# Nanobody mutations at the ClpS interface

The binder covers a patch of loops, flanked by strands and helices, on the ATP-dependent Clp protease adaptor protein ClpS from Gloeobacterales. The surface mixes aromatic and aliphatic side chains with acidic groups and exposed backbone. The binder is a 112-residue nanobody (VHH).

Target sequence, possibly one domain of the protein: MERLHPASTAISAPTKLPTRTPVDPVKTPEKTPLRWRDWVVRIWNDPFNKFEHVVESLVRHVPGMSEDMAWSVAWQAHREGVAATYQGPREVAELVCEKLVREGLMSDCCES

Starting nanobody: EVQLVESGGGLVQAGGSLRLSCVASGIIDRNGKRAWYRQPPGNERDWVATIKGDETKYADSVKGRFTVSRDNAKNTLYLQMNSLEPEDTATYYCWDNRNRIWGQGTLVTVSS

Modelled complex:
């Protein structure tokens, strides 16, 4: 990290989570596809938490989260104010969000 | 069902002061993490200040000018904003970490 103040100097942008473009908010037709609707768990920038704690929390609680991706997510939240951590079924997203909040992270979830 | 209601925003001249209030209707952690964020027009929501227990932290841009505090008897989070600058113009939101909820925001406009 440059000079212990990463916010003022662009470090190479971390790799973002693979982007899944949410479908535009379409007025749901009467007949919804049988497939689920994804929910997204986000974390918000919060300098109260050390980067290492954010990374450990993501790896521990987000399904499929690698350490490399967790660092990328943490940096994105720091730089951009918010980052997606998980996208998937509602039940899993709500559980992930609850666990991240219990770790002290600023996290919410919503339908994509 | 917990709701957060911010109030105290308005139009103020540069150099002025405002005190924002965020009243919670329902159960919150009396020593829990609560925060203020702001969203300048056309921009993303940025972190302003956090209180956890008696510990407080501030964004560099507001340090020395803003003070976060709470009154647990009134279920209220405060943000005292002094020496306001036009760059402080934003909608200010409070956040409660236990309940994972945002308030609806209160607009602060600082004119030159």
């Amino acid at each position: 990290m440059e000079r212990l103040h990463p916010a003022s100097t662009a470090i190479s942008a971390p790799t973002k989570l693979p982007t899944r473009t949410p479908v535009d908010p379409v007025k749901t037709p009467e007949k919804t596809p049988l497939r689920w609707r994804d929910w997204v768990v986000r974390i918000w920038n919060d300098p109260f938490n050390k980067f290492e704690h954010v990374v450990e929390s993501l790896v521990r609680h987000v399904p499929g989260m690698s350490e490399d991706m967790a660092w990328s997510v943490a940096w994105q939240a720091h730089r951009e104010g918010v980052a997606a951590t998980y996208q998937g079924p509602r039940e899993v997203a709500e559980l992930v969000c609850e666990k991240l909040v219990r770790e002290g992270l600023m996290s919410d979830c919503c339908e994509s | 069902e917990v709701q957060l209601v911010e109030s105290g925003g308005g139009l103020v001249q540069a150099g002025g002061s405002l005190r924002l209030s965020c009243v919670a209707s329902g159960i919150i952690d009396r020593n829990g993490k609560r925060a203020w964020y702001r969203q300048p027009p056309g921009n993303e929501r940025d972190w302003v200040a956090t209180i956890k227990g008696d510990e407080t932290k501030y964004a560099d841009s507001v340090k020395g000018r803003f003070t976060v505090s709470r009154d647990n008897a009134k279920n209220t989070l405060y943000l005292q904003m002094n020496s306001l600058e036009p760059e402080d113009t934003a909608t200010y939101y409070c956040w409660d970490n236990r309940n994972r909820i945002w308030g609806q925001g209160t607009l602060v406009t600082v004119s030159s």

Both chains are numbered sequentially, without an antibody numbering scheme. Structures and outcomes are computed, not measured, with each mutation judged by how favorable its predicted interface looks. Every trial mutates the current lead, initially the starting nanobody, and is compared with it.

Trial 1. K33→Q in CDR1 and K57→A in CDR2 give a predicted loss. In the lead, K33 forms a salt bridge with target D46, hydrogen-bonds to the G104 backbone and lies against M106, while K57 rests on target F48. The variant has no reliable pose. Glutamine cannot keep the salt bridge and alanine has little reach, so either could be responsible.

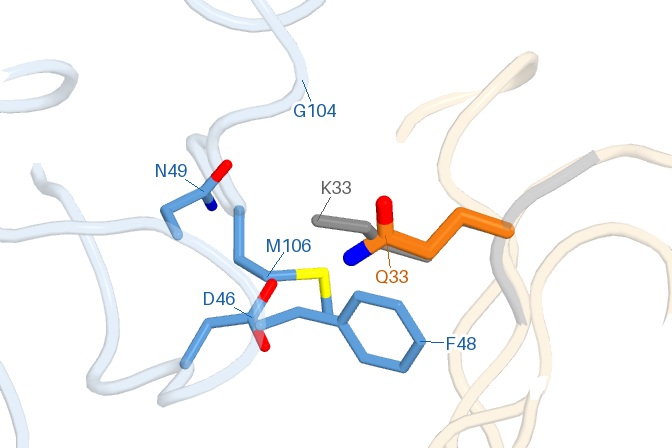
K33→Q laid onto the earlier pose near target D46, F48 and M106, with the old side chain gray, the new one orange and target residues blue. Each close-up shows one of several predicted models, with close polar atoms joined by dashes; the discussion ignores those that don't recur across predictions.

Trial 2. T56→E in CDR2 with R100→K in CDR3 is a predicted loss. T56 only grazes target F48, whereas R100 lies against target C97, E98 and V101. Lysine keeps the charge but lacks arginine's broad, flat tip. The variant cannot be placed with confidence, and the two effects cannot be separated.

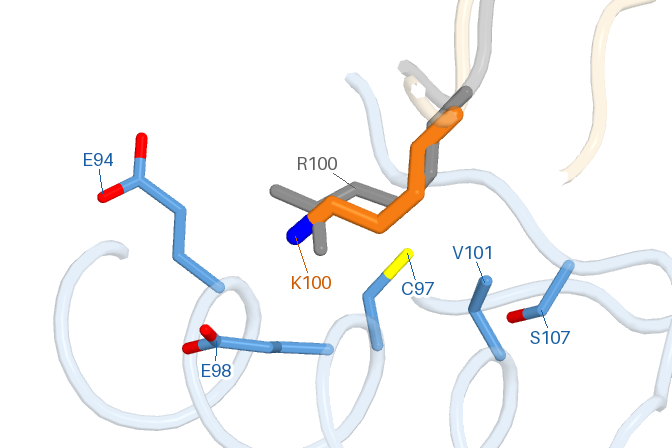
R100→K beside target C97, E98 and V101.

Trial 3. N97→Y in CDR3 brings a predicted loss. The asparagine skims target V101, G104, L105 and M106, and the tyrosine variant finds no convincing pose. Its long aromatic side chain may be too large here.

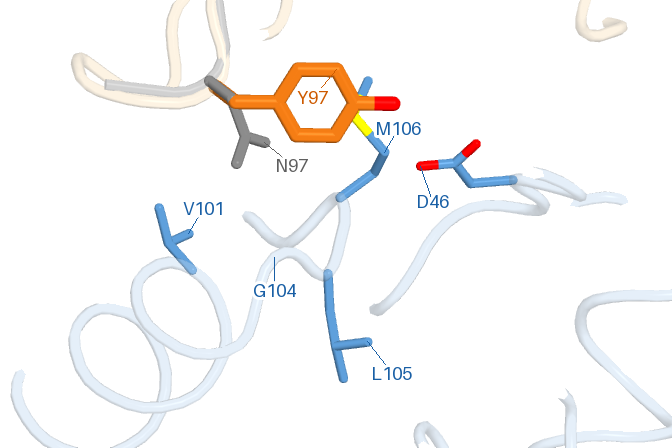
N97→Y laid onto the earlier pose near target V101, G104, L105 and M106.

Trial 4. T50→P in CDR2 produces a large predicted gain. Threonine touches target F48 alone, while proline meets both P47 and F48. In the framework, binder E44 now reaches target V82, and binder D46 packs against and hydrogen-bonds to target N45. A compact, nonpolar ring plausibly suits the two target rings and helps seat the framework. This variant becomes the current lead.

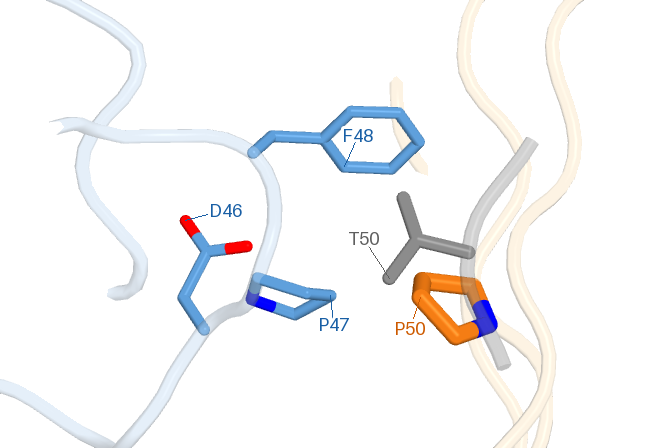
T50→P beside target D46, P47 and F48.

Trial 5. For I51→W in CDR2, the result is a predicted loss. Both side chains only brush target F48, although binder K57 adds a hydrogen bond to the target P47 backbone. These contacts do not explain the loss.

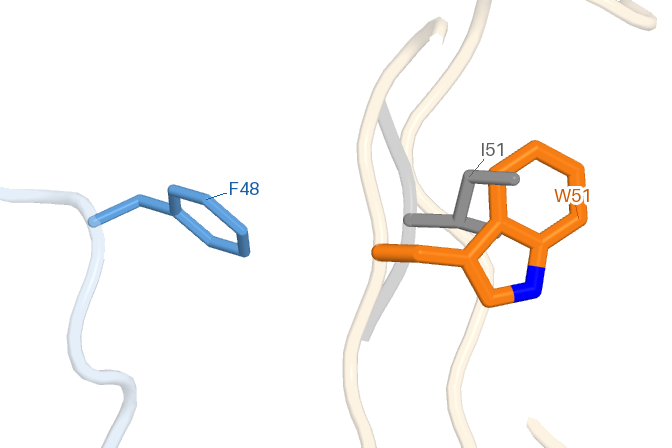
I51→W near target F48.

Trial 6. P50→H and E55→R, both in CDR2, cause a large predicted loss. The lead holds target P47 and F48 with P50 and also touches F48 with E55, but the variant's placement is uncertain. A bigger, polar ring at 50 or the charge reversal at 55 could disturb this cluster.

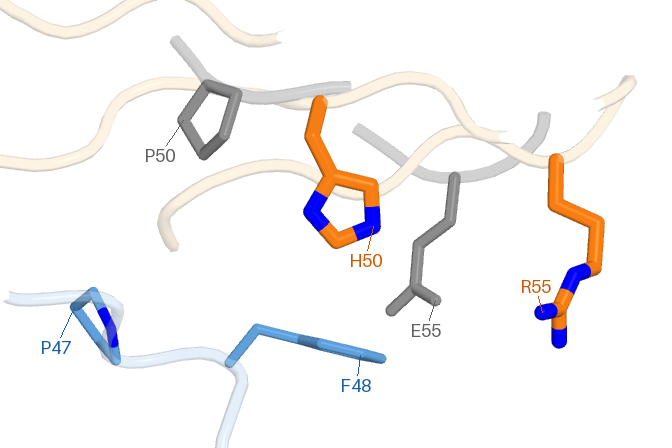
P50→H and E55→R beside target P47 and F48.

Trial 7. A large predicted loss follows K52→M in CDR2. The lysine lies against target F48, and with methionine no dependable pose emerges. Since methionine is similar in length but neutral, the positive charge may matter, perhaps because acidic target D46 is nearby.

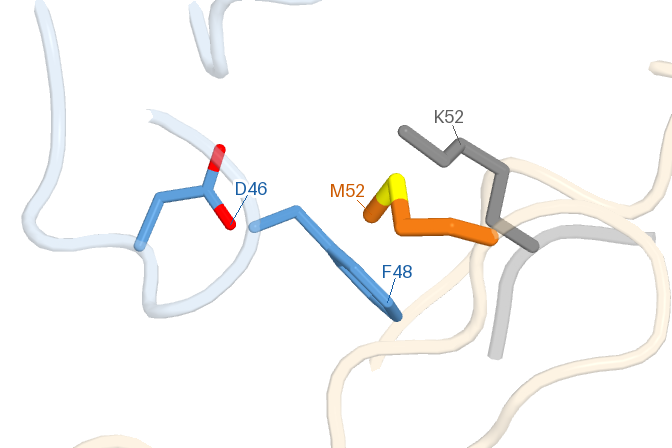
K52→M laid onto the earlier pose near target D46 and F48.

Trial 8. K57→L comes out as a predicted loss. Leucine touches target P47 and F48 just as lysine does, so the contacts offer no explanation. A more hydrophobic side chain is not automatically better beside these rings.

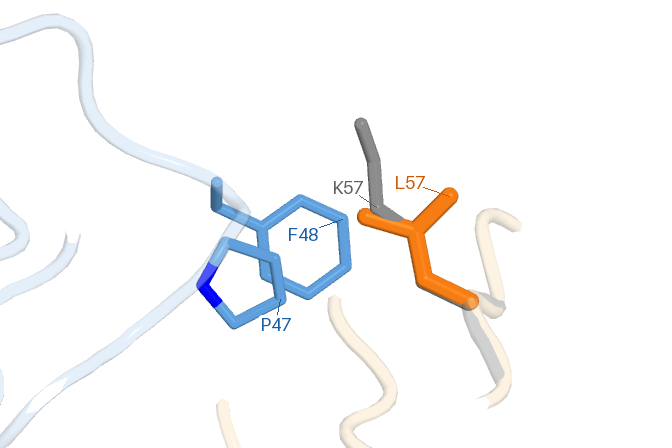
K57→L beside target P47 and F48, with the old binder laid onto the new pose.

Trial 9. Pairing P50→T with R100→K leads to a large predicted loss. In the lead, P50 covers target P47 and F48, and R100 meets target C97 and V101. The variant has no trustworthy pose. Undoing trial 4 could account for much of this, though the lysine may contribute.

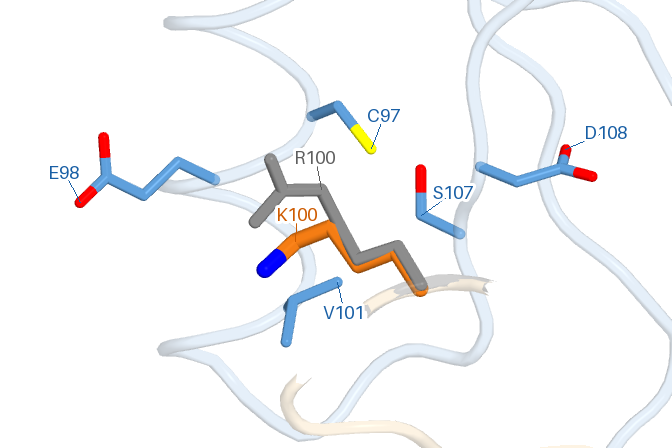
R100→K laid onto the earlier pose near target C97, E98 and V101.

Trial 10. N97→H yields a predicted gain. Where asparagine makes only glancing contact, histidine packs against target V101 and G104 and hydrogen-bonds to the V101 backbone. Its polar ring seems big enough to reach this surface without the bulk of the tyrosine in trial 3. The current lead now carries P50 and H97.

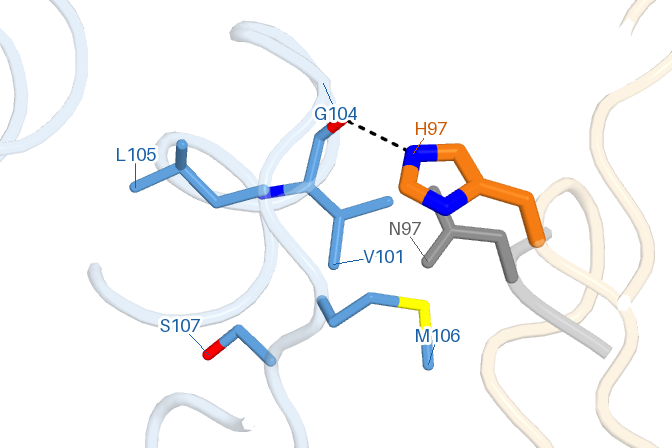
N97→H beside target V101, G104, L105 and M106.

Trial 11. With P50→M, there is a predicted loss. Methionine keeps target P47 and F48 and adds target D46 and M106. Binder Y37 also reaches target W44, and binder K57 hydrogen-bonds to the target P47 backbone. The extra contacts do not account for the outcome, and proline's compactness or rigidity may count for more than reach.

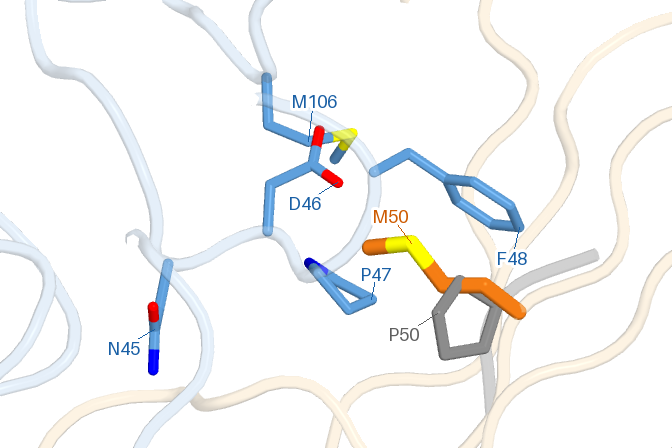
P50→M near target D46, P47, F48 and M106, with the old binder laid onto the new pose.

Trial 12. Two CDR3 mutations, W95→V and R100→I, deliver a large predicted gain. Position 95 goes from packing against target M106 to just brushing it, while position 100 moves from target E98 and V101 to M106, S107 and D108. Binder Y37 and E44 gain contact with target W44, binder W102 leaves M106, and binder R45 comes close to the like-charged target R42. Removing the tryptophan may make room for isoleucine to settle on the target strand, but neither mutation is tested alone. Both join the current lead.

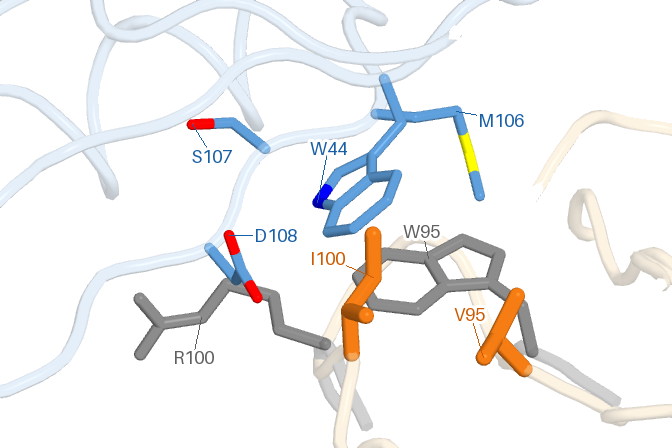
W95→V and R100→I near target W44, M106, S107 and D108, with the old binder laid onto the new pose.

Trial 13. V95→E together with I100→S means a large predicted loss. Glutamate presses more closely on target M106 than valine does, and serine trades isoleucine's packing along M106 to D108 for a hydrogen bond to the S107 backbone. Binder E44 loses target W44, and binder R45 moves away from target R42. A charge against methionine and the missing nonpolar bulk are both plausible costs.

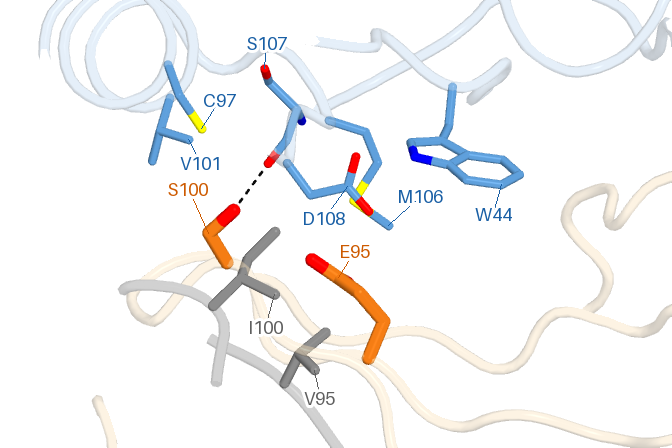
V95→E and I100→S near target M106, S107 and D108.

Trial 14. Combining K52→M and H97→N results in a large predicted loss. Position 52 still touches target F48, and binder K33 adds packing against target D46. In the lead, H97 hydrogen-bonds to the target V101 and L105 backbone and packs against V101, G104 and M106, of which asparagine keeps only the M106 contact. Trials 7 and 10 suggest that both mutations contribute.

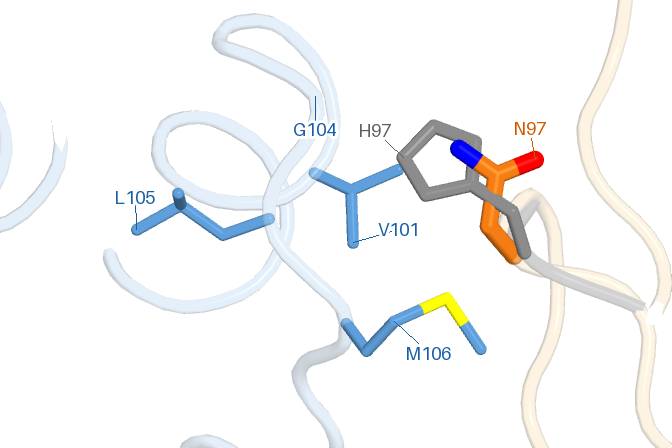
H97→N beside target V101, G104, L105 and M106.

Trial 15. K52→R leaves the prediction about level. Arginine rests on target F48 as lysine does. Set beside the methionine of trial 7, this supports a preference for a long, positive side chain. The current lead keeps K52.

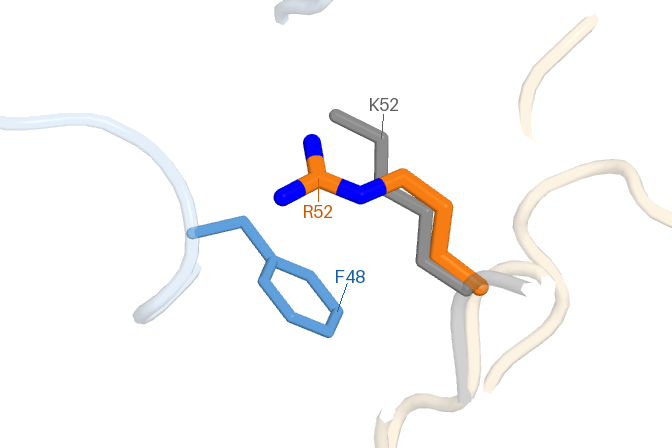
K52→R beside target F48.

Trial 16. The prediction for K52→N with I100→L is a large loss. Asparagine still meets target F48 but lacks the charge, and leucine leaves target M106, S107 and D108 for V101. Binder V95 closes on M106, while binder Y37 loses it and binder E44 loses target W44. Leucine branches farther from the backbone than isoleucine and may fit differently, but the mutation at 52 could also explain the outcome.

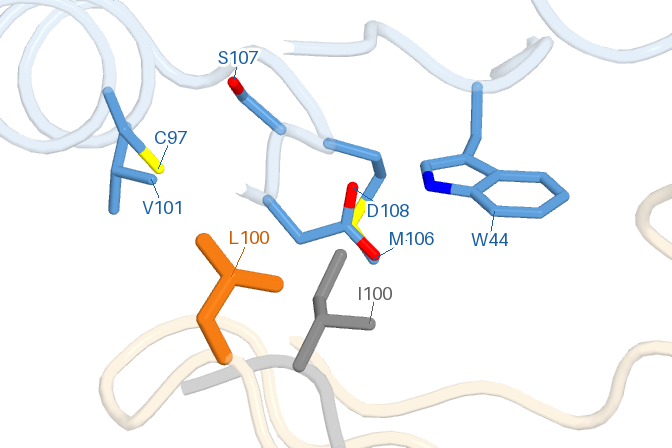
I100→L near target V101, M106, S107 and D108.

Trial 17. H97→G and R98→E in CDR3 amount to a large predicted loss. Glycine gives up histidine's hydrogen bonds and packing, retaining only a faint touch on target M106. Binder position 98 grazes target V101 with either charge. Binder V95 gains M106 and binder I100 gains V101, while binder E44 loses target W44. The missing histidine is the likelier cause, though the charge reversal may add to it.

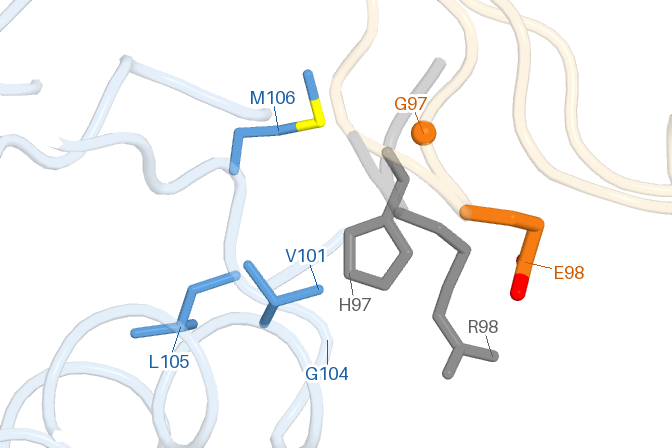
H97→G and R98→E near target V101, G104, L105 and M106.

Trial 18. K57→W plus I100→Y shows a large predicted loss. Tryptophan keeps target P47 and F48, but tyrosine leaves target M106, S107 and D108 to pack against V101 and G104 and hydrogen-bond to the V101 backbone. The pose shifts, bringing binder V95 and W102 onto target M106 and binder H97 onto F48. Binder K33 loses its salt bridge to target D46, its G104 hydrogen bond and its M106 contact. Either bulky ring may drive the displacement.

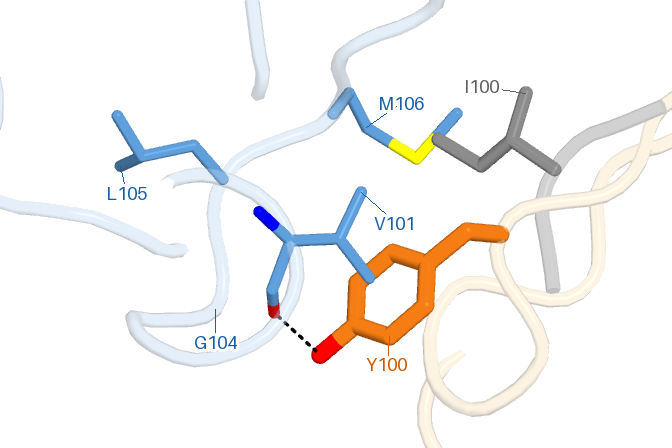
I100→Y near target V101, G104, L105 and M106, with the old binder laid onto the new pose.

Trial 19. Making K57→R alongside I100→L incurs a large predicted loss. Arginine retains target P47 and F48 and adds a hydrogen bond to the P47 backbone, while leucine again moves from target M106, S107 and D108 to V101. Binder V95 gains M106, binder Y37 loses both M106 and target W44, and binder E44 loses W44 too. The resemblance to trial 16 points toward leucine, although it is never tested alone.

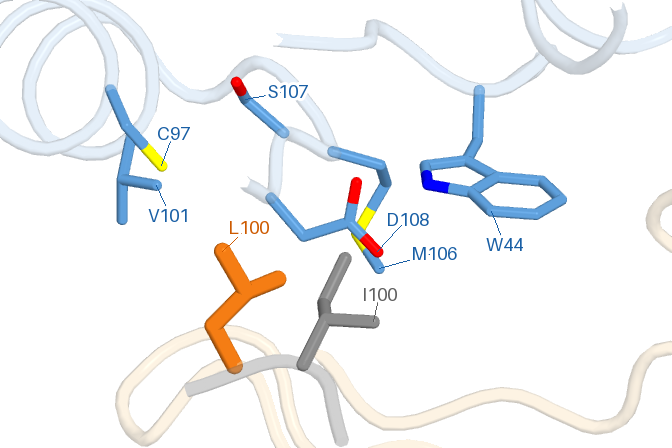
I100→L near target W44, V101, M106, S107 and D108.

The best design overall comes from trial 12 and carries T50→P, W95→V, N97→H and R100→I. It has a confidently modelled interface and is a large predicted gain over the start.

Final nanobody: EVQLVESGGGLVQAGGSLRLSCVASGIIDRNGKRAWYRQPPGNERDWVAPIKGDETKYADSVKGRFTVSRDNAKNTLYLQMNSLEPEDTATYYCVDHRNIIWGQGTLVTVSS

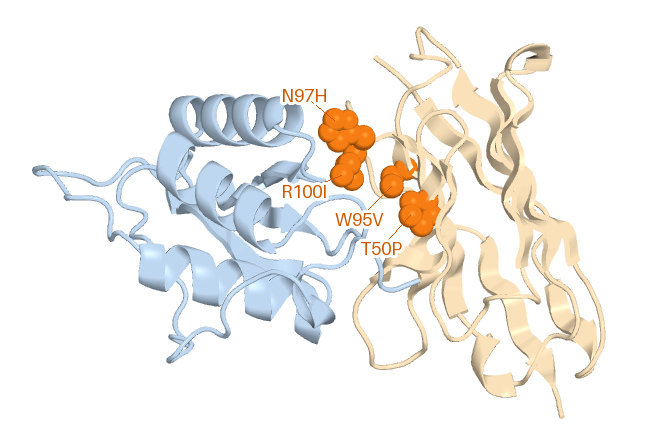
The final complex, with the target pale blue, the binder pale orange and side chains that differ from the start as orange spheres.

On this target, the predictions favor a compact proline at binder position 50 against target P47 and F48, with lysine or arginine at 52 and lysine over leucine at 57. In CDR3 they favor histidine at 97, which hydrogen-bonds to the target V101 and L105 backbone, and a small valine at 95 paired with isoleucine at 100 along target M106 to D108. Binder K33 supplies the salt bridge to target D46, and binder framework residues Y37, E44, R45, D46, W47 and W102 together cover target W44, N45 and P47, though none of these is tested alone.

The predictions argue against methionine at binder position 50 or 52, tryptophan at 51 and tyrosine at 97. Less directly, because the mutations come in pairs, they disfavor glutamate at 95, glycine at 97, and serine, leucine or tyrosine at 100. Added bulk or extra contacts alone are a poor guide to a predicted gain.